The binder covers a surface made of helix, strand and loop on UPF0102 protein A2039_00135, from the Cyanobacteriota/Melainabacteria group. All structures and binding outcomes here are computed predictions, not laboratory measurements.

Target sequence: MKQQNFLKGKAGENLAINFLEKQGFKIIEKNWRFSRMGELDIIAKDKNTLVFIEVKARSSNFFGNPLESVDEKKFNKIQKLAEIYLTKNPNIDFKDIRFDLIGILLKEKPEITYFKGVY

Starting nanobody: QLQLQESGPGLVKPSETLSLTCTVSGGSISSGIYYWGWIRQPPGKGLEWIGHIILGRNTNYEPSLENRVTISVDTSKNQFSLKLSSVTAADTAVYYCARRFSDGPFDHRGQGTLVTVSS

Predicted starting complex, target first:
């Protein structure tokens, strides 16, 4: 059911946002969509670095390492969405751009794995 | 295939401005989120980062060179440039233009051009 999947996705994203804020990140956008191309899960600033963060939440370790699910097509889409976002937001100040991945294993005590600079 | 080629004078007099152009072929300088930058290698030394430009608008320069360096883009010619003012013999080096994605290594680099600062 879409509502249940939506709630699982929302729980993972909320966990990721809380984790990032505790690390000192400033959250700029959540679930930014462009047309039918897709969405950017989290856009944040780590000091002077603008970071585009993909969140992958799962219920089991049986599906392997979150890094194993990053493929070239998905990465190309994320890059294109980020380019469009920056074109639409010309006044955002930054010194660097980075693409990160947060993996979340949803269990009684969620396990968060953070991968900086995965692309 | 994306290719980068440096061009400009190989000899520059002290106190003048070193000016180099990087011509990009096999890809568009205005497409994607790439860092377009300059690095150099003085005789007998390692590679030194000079600076880069992101999206034709966000520039970062090596702090020791910041007062003398300008990097700019000409999208109509698919080129980006380096200007380094008030040169001295210490600026003699092989200069490379390069492309980088995110905080990763440079994935494309020109073959380099020697610039000698001499009377």
């Amino acid at each position: 059911m879409k509502q249940q999947n939506f709630l699982k996705g929302k729980a993972g994203e909320n966990l990721a946002i809380n984790f990032l804020e505790k690390q000192g990140f400033k959250i700029i956008e959540k679930n930014w969509r462009f047309s039918r191309m897709g969405e950017l899960d989290i856009i944040a600033k780590d000091k002077n670095t603008l970071v585009f963060i993909e969140v992958k939440a799962r219920s089991s370790n049986f599906f392997g390492n979150p890094l194993e699910s990053v493929d070239e097509k998905k990465f190309n889409k994320i890059q294109k969405l980020a380019e469009i976002y920056l074109t639409k937001n010309p006044n955002i100040d930054f010194k660097d751009i980075r693409f990160d991945l947060i993996g979340i294993l949803l269990k009684e005590k969620p396990e968060i794995t953070y991968f900086k600079g995965v692309y | 295939q994306l290719q980068l080629q440096e061009s400009g004078p190989g000899l520059v007099k002290p106190s003048e401005t070193l000016s180099l152009t990087c011509t990009v072929s096999g890809g568009s300088i205005s497409s994607g989120i790439y860092y377009w930058g300059w690095i150099r290698q003085p005789p007998g030394k390692g590679l030194e980062w000079i600076g880069h430009i992101i999206l034709g608008r966000n520039t970062n320069y090596e702090p020791s060179l910041e007062n003398r360096v300008t990097i700019s883009v000409d999208t109509s010619k698919n080129q980006f440039s380096l200007k380094l003012s008030s040169v001295t013999a210490a600026d003699t080096a092989v200069y490379y233009c390069a492309r980088r994605f995110s905080d990763g290594p440079f994935d494309h680099r020109g073959q380099g051009t020697l610039v000698t600062v001499s009377s």

Residues are numbered sequentially along each chain, not by an antibody scheme. Each trial mutates the parent sequence, meaning the best binder so far.

## Trial 1: N58H

Binder Asn58, in CDR2, rests against target Phe94 and hydrogen-bonds to its backbone. What does histidine do here?

Predicted binding is reduced. The variant has no reliable pose, so contacts cannot explain why.

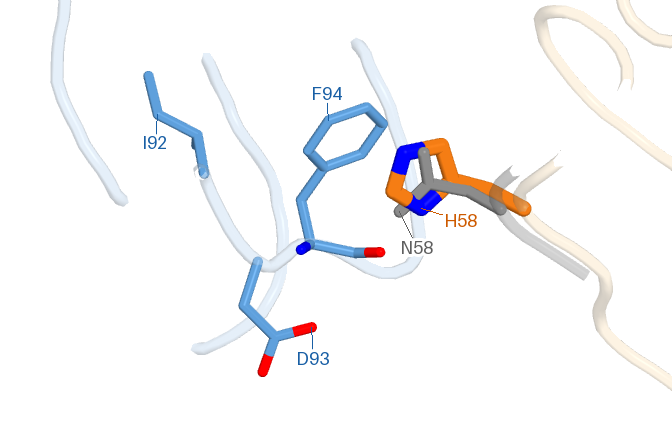
N58H, with the old side chain gray, the new one orange, and target Ile92, Asp93 and Phe94 blue. The close-ups each come from a single predicted structure, whose polar contacts are dashed; the description keeps to bonds found in a majority of the models.

## Trial 2: F101I

In CDR3, binder Phe101 sits among target Phe75, Gln79, Phe99 and Tyr119. How does isoleucine compare?

It is predicted to bind worse, and its placement is uncertain. A smaller, branched side chain may cover this aromatic patch less well than a ring.

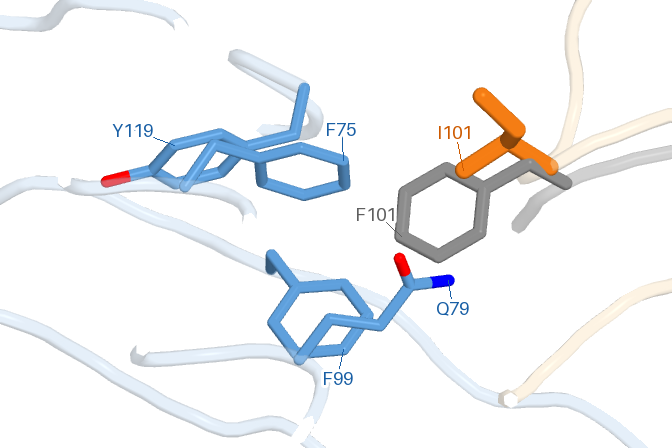
F101I beside target Phe75, Gln79, Phe99 and Tyr119.

## Trial 3: S102I and G104R

Binder Ser102 hydrogen-bonds to the backbone of target Ile97, while binder Gly104 has no steady contact. What follows when both grow?

Predicted binding is improved, and this becomes the parent sequence. Ile102 lies against target Ile97 and Phe99, while Arg104 grazes target Tyr119. Binder His52 replaces Asn60 in bonding to the backbone of target Lys95. Covering the hydrophobic strand plausibly helps, though this trial cannot separate the mutations.

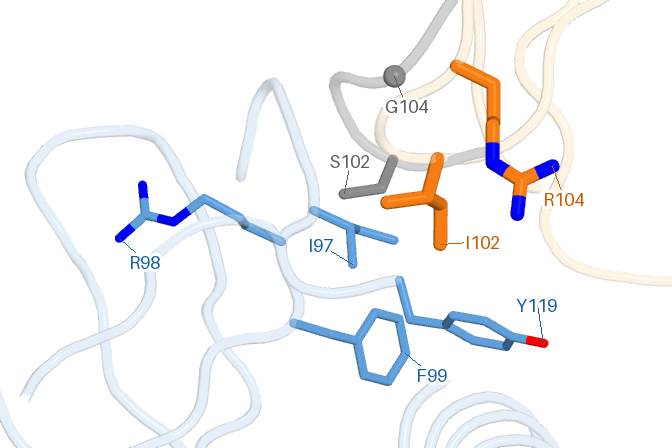
S102I and G104R near target Ile97, Phe99 and Tyr119.

## Trial 4: N58H

Binder Asn58 now bonds to the backbones of target Ile92 and Phe94. How does histidine fare in this setting?

The variant is predicted to bind worse. His58 keeps both bonds and adds contact with target Asp93, while the bond to target Lys95 passes from binder His52 back to Asn60. These contacts offer no clear explanation.

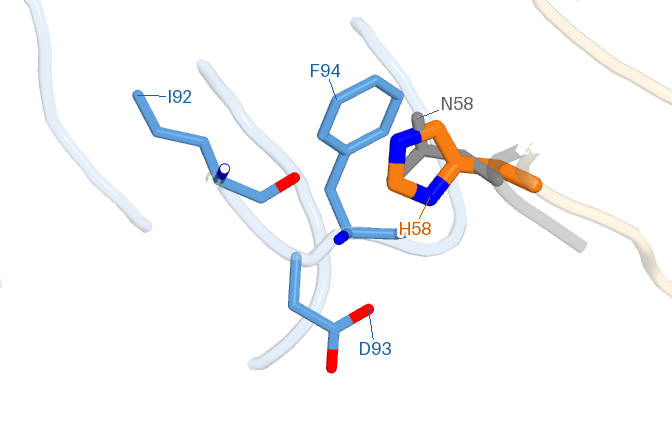
N58H beside target Ile92, Asp93 and Phe94.

## Trial 5: I33Y

Binder Ile33, in CDR1, leans on Ala82 and Glu83 of the target helix. What happens with tyrosine?

Predicted binding falls sharply, and no dependable pose emerges. The ring may be too bulky for the space beside the helix.

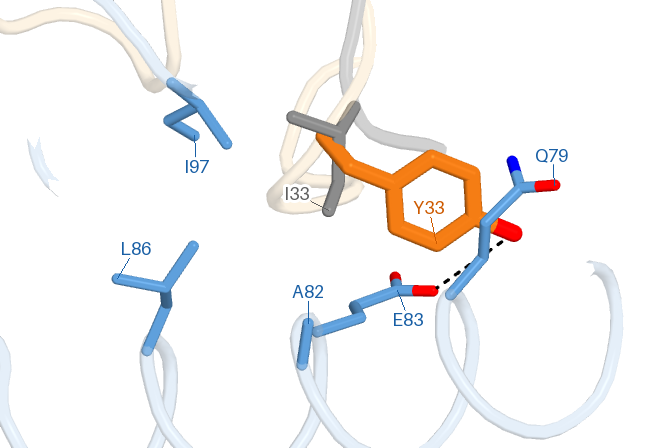
I33Y near target Ala82, Glu83 and Leu86.

## Trial 6: R57L and F101I

Binder Arg57 bonds to the backbones of target Leu86 and Pro90, and binder Phe101 touches target Gln79. What if both become aliphatic?

Predicted binding is greatly reduced, with the pose unresolved. Leucine cannot make arginine's side-chain hydrogen bonds, which may compound the cost seen earlier for F101I.

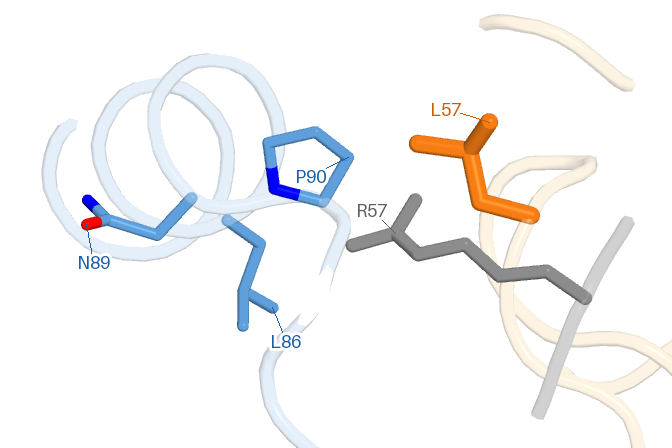
R57L beside target Leu86, Asn89 and Pro90.

## Trial 7: Y35H, N58K, N60D and D103K

Binder Tyr35, Asn58 and Asn60 line the target stretch from Ile92 to Ile97, and binder Asp103 touches target Gly117. What comes of rearranging charge here?

The design is predicted to bind far worse. With no trustworthy pose and four simultaneous mutations, none can be singled out.

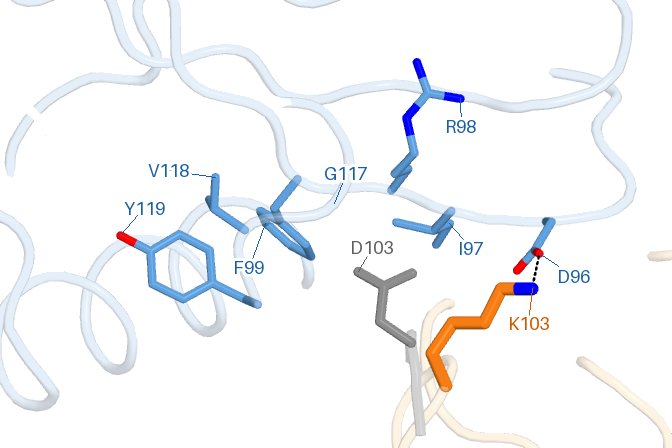
D103K near target Arg98, Gly117 and Tyr119.

## Trial 8: G32Y and N58I

The backbone of binder Gly32 bonds to target Glu83, and binder Asn58 bonds to the target loop at Ile92 and Phe94. How do larger, more hydrophobic residues fare?

Predicted binding drops steeply, leaving no credible pose. Tyrosine may crowd the helix, and isoleucine's side chain cannot hydrogen-bond.

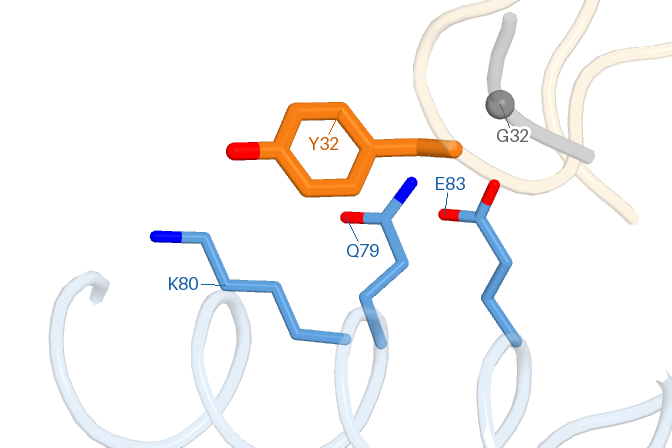
G32Y beside target Gln79, Lys80 and Glu83.

## Trial 9: L55V and D103L

Binder Leu55 touches target Leu86, and binder Asp103 touches target Gly117. What results from shortening one and removing the other's charge?

This pair is predicted to bind far worse and cannot be placed reliably. Valine may fall short of Leu86, or the aspartate's charge may matter near target Arg98.

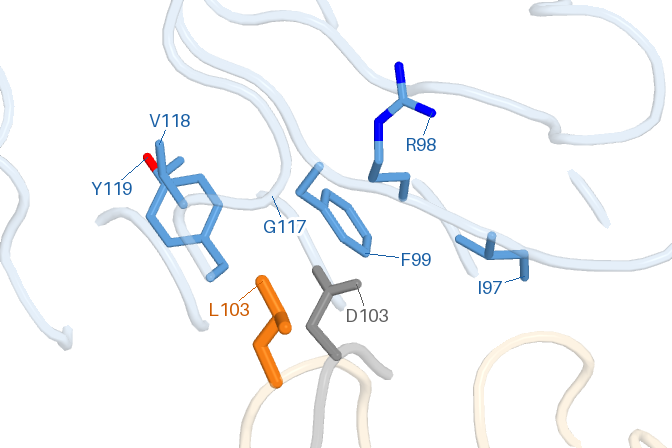
D103L near target Ile97, Arg98 and Gly117.

## Trial 10: N58R, N60Y, F101L and I102S

Binder Asn58 and Asn60 meet the target loop, while binder Phe101 and Ile102 cover target Gln79, Ile97 and Phe99. What does replacing all four do?

Predicted binding is much reduced, and the interface is undefined. Crowding at the loop and lost hydrophobic bulk in CDR3 are both possible causes.

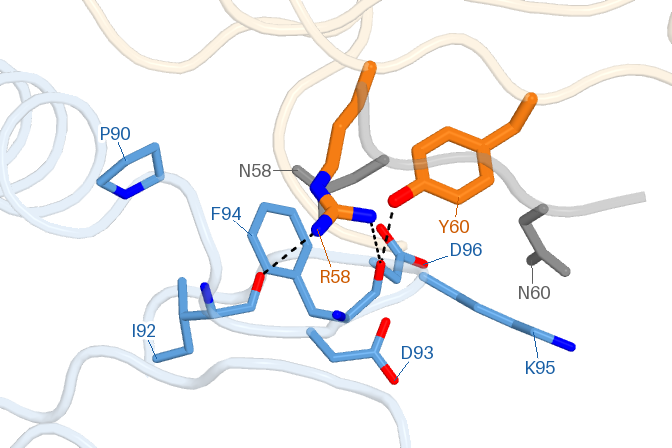
N58R and N60Y near target Asp93, Phe94 and Lys95.

## Trial 11: Y35F

Binder Tyr35 hydrogen-bonds to target Asp96 and the backbone of Ile97. What happens without its hydroxyl?

Predicted binding is greatly improved, giving a new parent sequence. Phe35 nestles against target Phe94, Lys95, Asp96 and Ile97, and binder Ile33 and Ile54 gain contact with target Phe99 and Phe94, respectively. Burying a hydroxyl means stripping away its water, which may have cost more than its hydrogen bonds repaid.

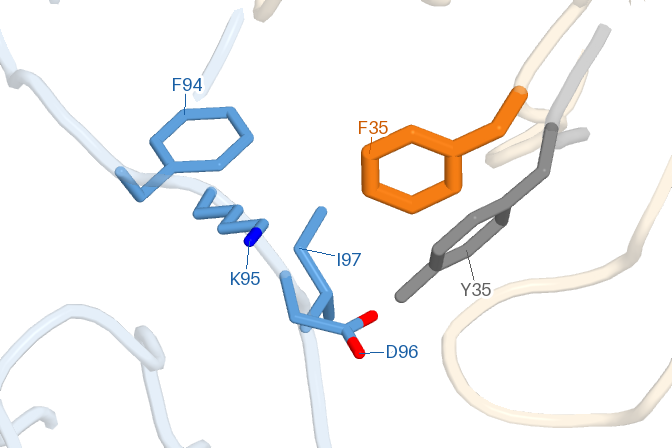
Y35F beside target Phe94, Lys95, Asp96 and Ile97.

## Trial 12: D103Y

Binder Asp103 now pairs backbone to backbone with target Ile97 and lies against Arg98. How does tyrosine compare?

It is predicted to bind far worse, with no settled pose. A small acidic side chain probably suits the positive Arg98 better than a bulky ring does.

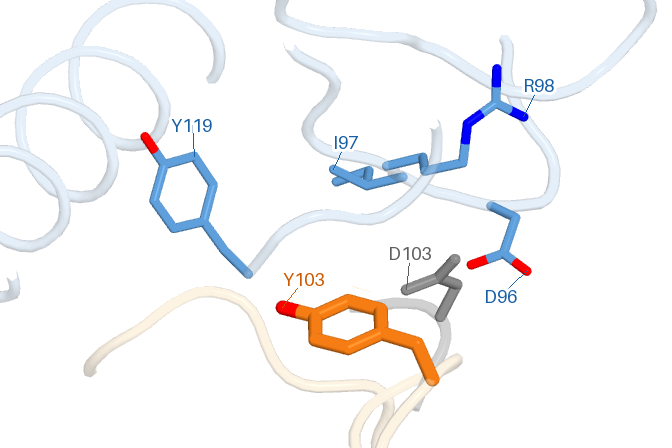
D103Y laid onto the earlier design's pose, near target Ile97 and Arg98.

## Trial 13: I54E, L55H, N58L and F101Y

Binder Ile54 and Asn58 touch target Phe94, binder Leu55 meets target Leu86, and binder Phe101 meets target Phe75 and Gln79. What follows from changing their polarity?

Predicted binding falls a long way, and the pose is uncertain. Three of the mutations put polar groups at largely hydrophobic contacts, a possible cause.

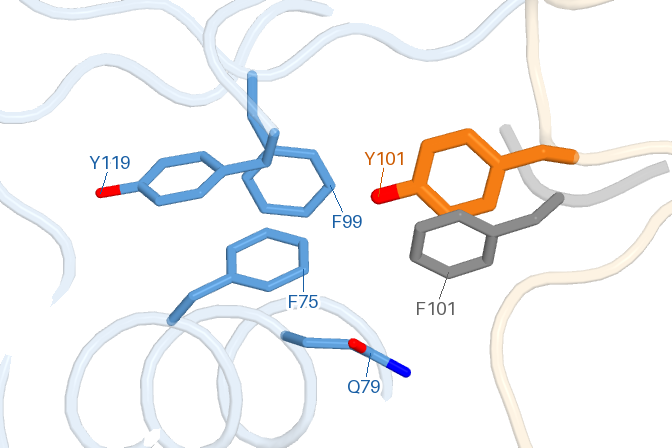
F101Y laid onto the earlier design's pose, near target Phe75, Gln79 and Phe99.

## Trial 14: N58H

With Phe35 in place, binder Asn58 touches target Phe94 without bonding to its backbone. What does histidine do now?

Predicted binding is improved, and the mutation joins the parent sequence. His58 both touches Phe94 and bonds to its backbone, although binder His52 and Arg57 each lose a hydrogen bond. Histidine may help here because it supplies a bond that asparagine already made in the earlier settings.

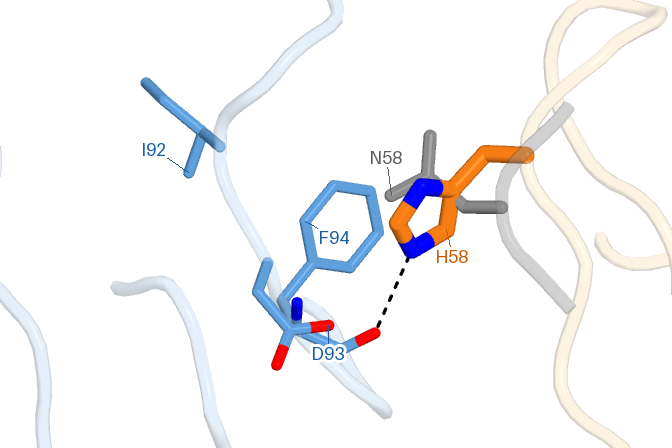
N58H beside target Ile92, Asp93 and Phe94.

## Trial 15: G32Y and R104N

Binder Gly32 bonds to target Glu83, while binder Arg104 lies along target Tyr119 and bonds to its backbone. What if the first grows and the second shrinks?

The variant is predicted to bind far worse and lacks a reliable pose. Both trials containing G32Y fare badly, suggesting little room there, but neither isolates it.

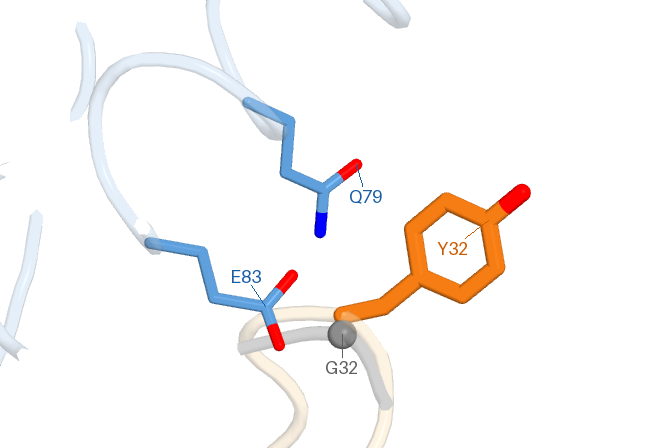
G32Y beside target Gln79 and Glu83.

## Trial 16: I102S

Binder Ile102 covers target Ile97 and Phe99. What does returning to serine do?

Predicted binding is reduced. Ser102 regains its bond to the Ile97 backbone but gives up the packing, suggesting that hydrophobic contact is worth more here.

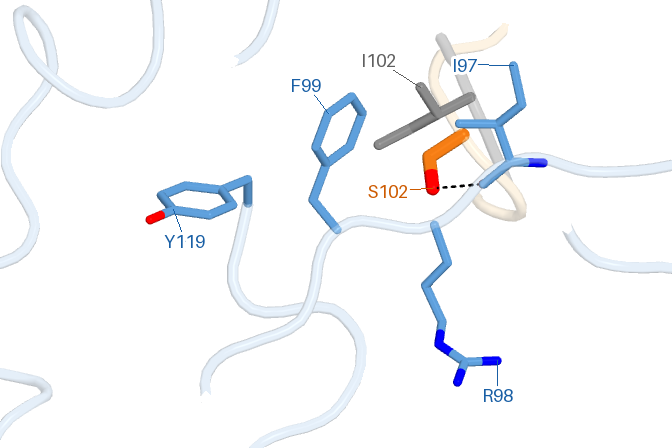
I102S near target Ile97, Arg98 and Phe99.

## Trial 17: R57L and H58L

Binder Arg57 touches target Pro90, and binder His58 touches and bonds to target Phe94. How do two leucines fare?

Predicted binding is greatly reduced, with no convincing placement. The loop's exposed backbone probably favors polar partners.

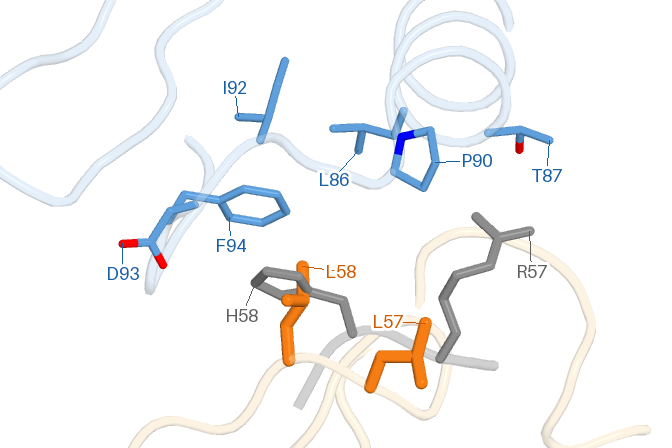
R57L and H58L near target Leu86, Pro90 and Phe94.

## Trial 18: S31R, I33L, I102V and R104K

Binder Ser31 grazes target Glu83, binder Ile33 and Ile102 both touch target Ile97 and Phe99, and binder Arg104 meets target Tyr119. What do these mostly conservative mutations bring?

The design is predicted to bind better and becomes the parent sequence. Arg31 only brushes Glu83, Leu33 meets Glu83 and Phe99, and Val102 keeps the strand contacts. Lys104 rests on Tyr119 and bonds to the backbone of target Gly117. The fit may be subtly better, but no single mutation can take the credit.

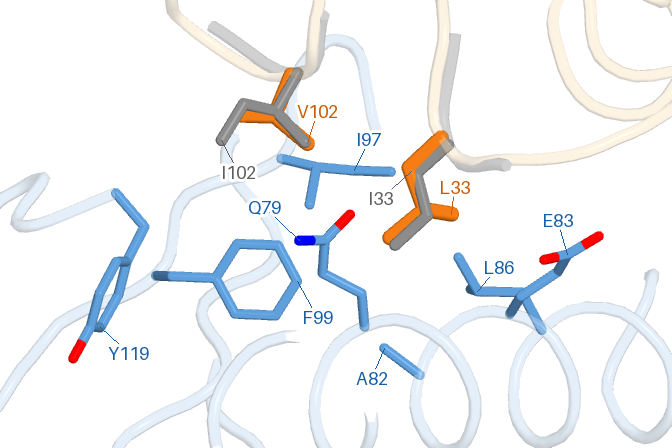
I33L and I102V near target Glu83, Ile97 and Phe99.

## Trial 19: H58N

Binder His58 touches target Phe94 and bonds to its backbone. What happens when asparagine returns?

Predicted binding is reduced. Asn58 keeps the contact but loses the bond, while binder His52 regains its bond to target Lys95. This suggests that histidine reaches the Phe94 backbone better in this setting.

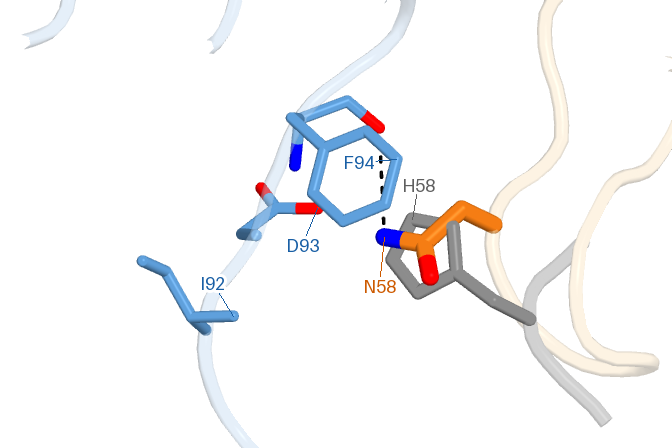
H58N beside target Ile92, Asp93 and Phe94.

## What the target wants

The best design comes from trial 18 and is predicted to bind far better than the start, with a confidently modelled interface. It carries S31R, I33L, Y35F, N58H, S102V and G104K.

Final sequence: QLQLQESGPGLVKPSETLSLTCTVSGGSISRGLYFWGWIRQPPGKGLEWIGHIILGRHTNYEPSLENRVTISVDTSKNQFSLKLSSVTAADTAVYYCARRFVDKPFDHRGQGTLVTVSS

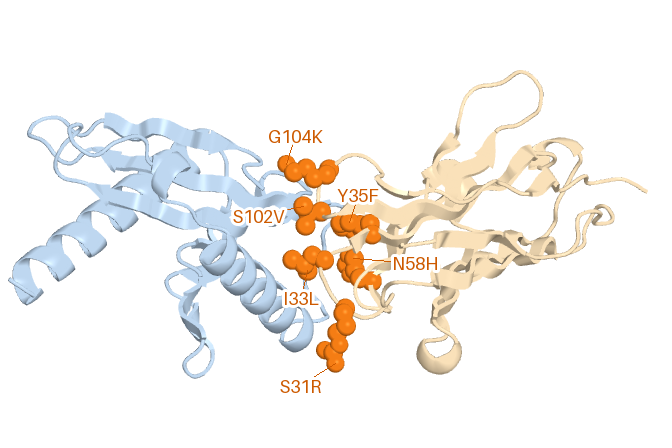
The final complex, with the target pale blue, the binder pale orange and side chains that differ from the start as orange spheres.

The predictions favor a hydrophobic center over target Phe94, Ile97 and Phe99: phenylalanine at binder position 35 and aliphatic side chains at 33 and 102. Alongside, binder Phe101 covers target Phe75 and Tyr119, and binder Ile54 and Leu55 meet target Phe94 and Leu86.

Around this center they favor polar residues that reach the target's backbone: binder Arg57, Asn60, a long basic residue at 104, and His58, which helps only in designs carrying Phe35. The best design also retains binder Gly32 against the helix, Asp103 beside target Arg98, and a salt bridge, never varied, from binder Arg100 to target Asp96.

The predictions disfavor tyrosine at binder positions 33 and 103, isoleucine at 101 and serine at 102. Tyrosine at 32 and aliphatic residues at 57 or 58 also look best avoided, though they appear only alongside other mutations.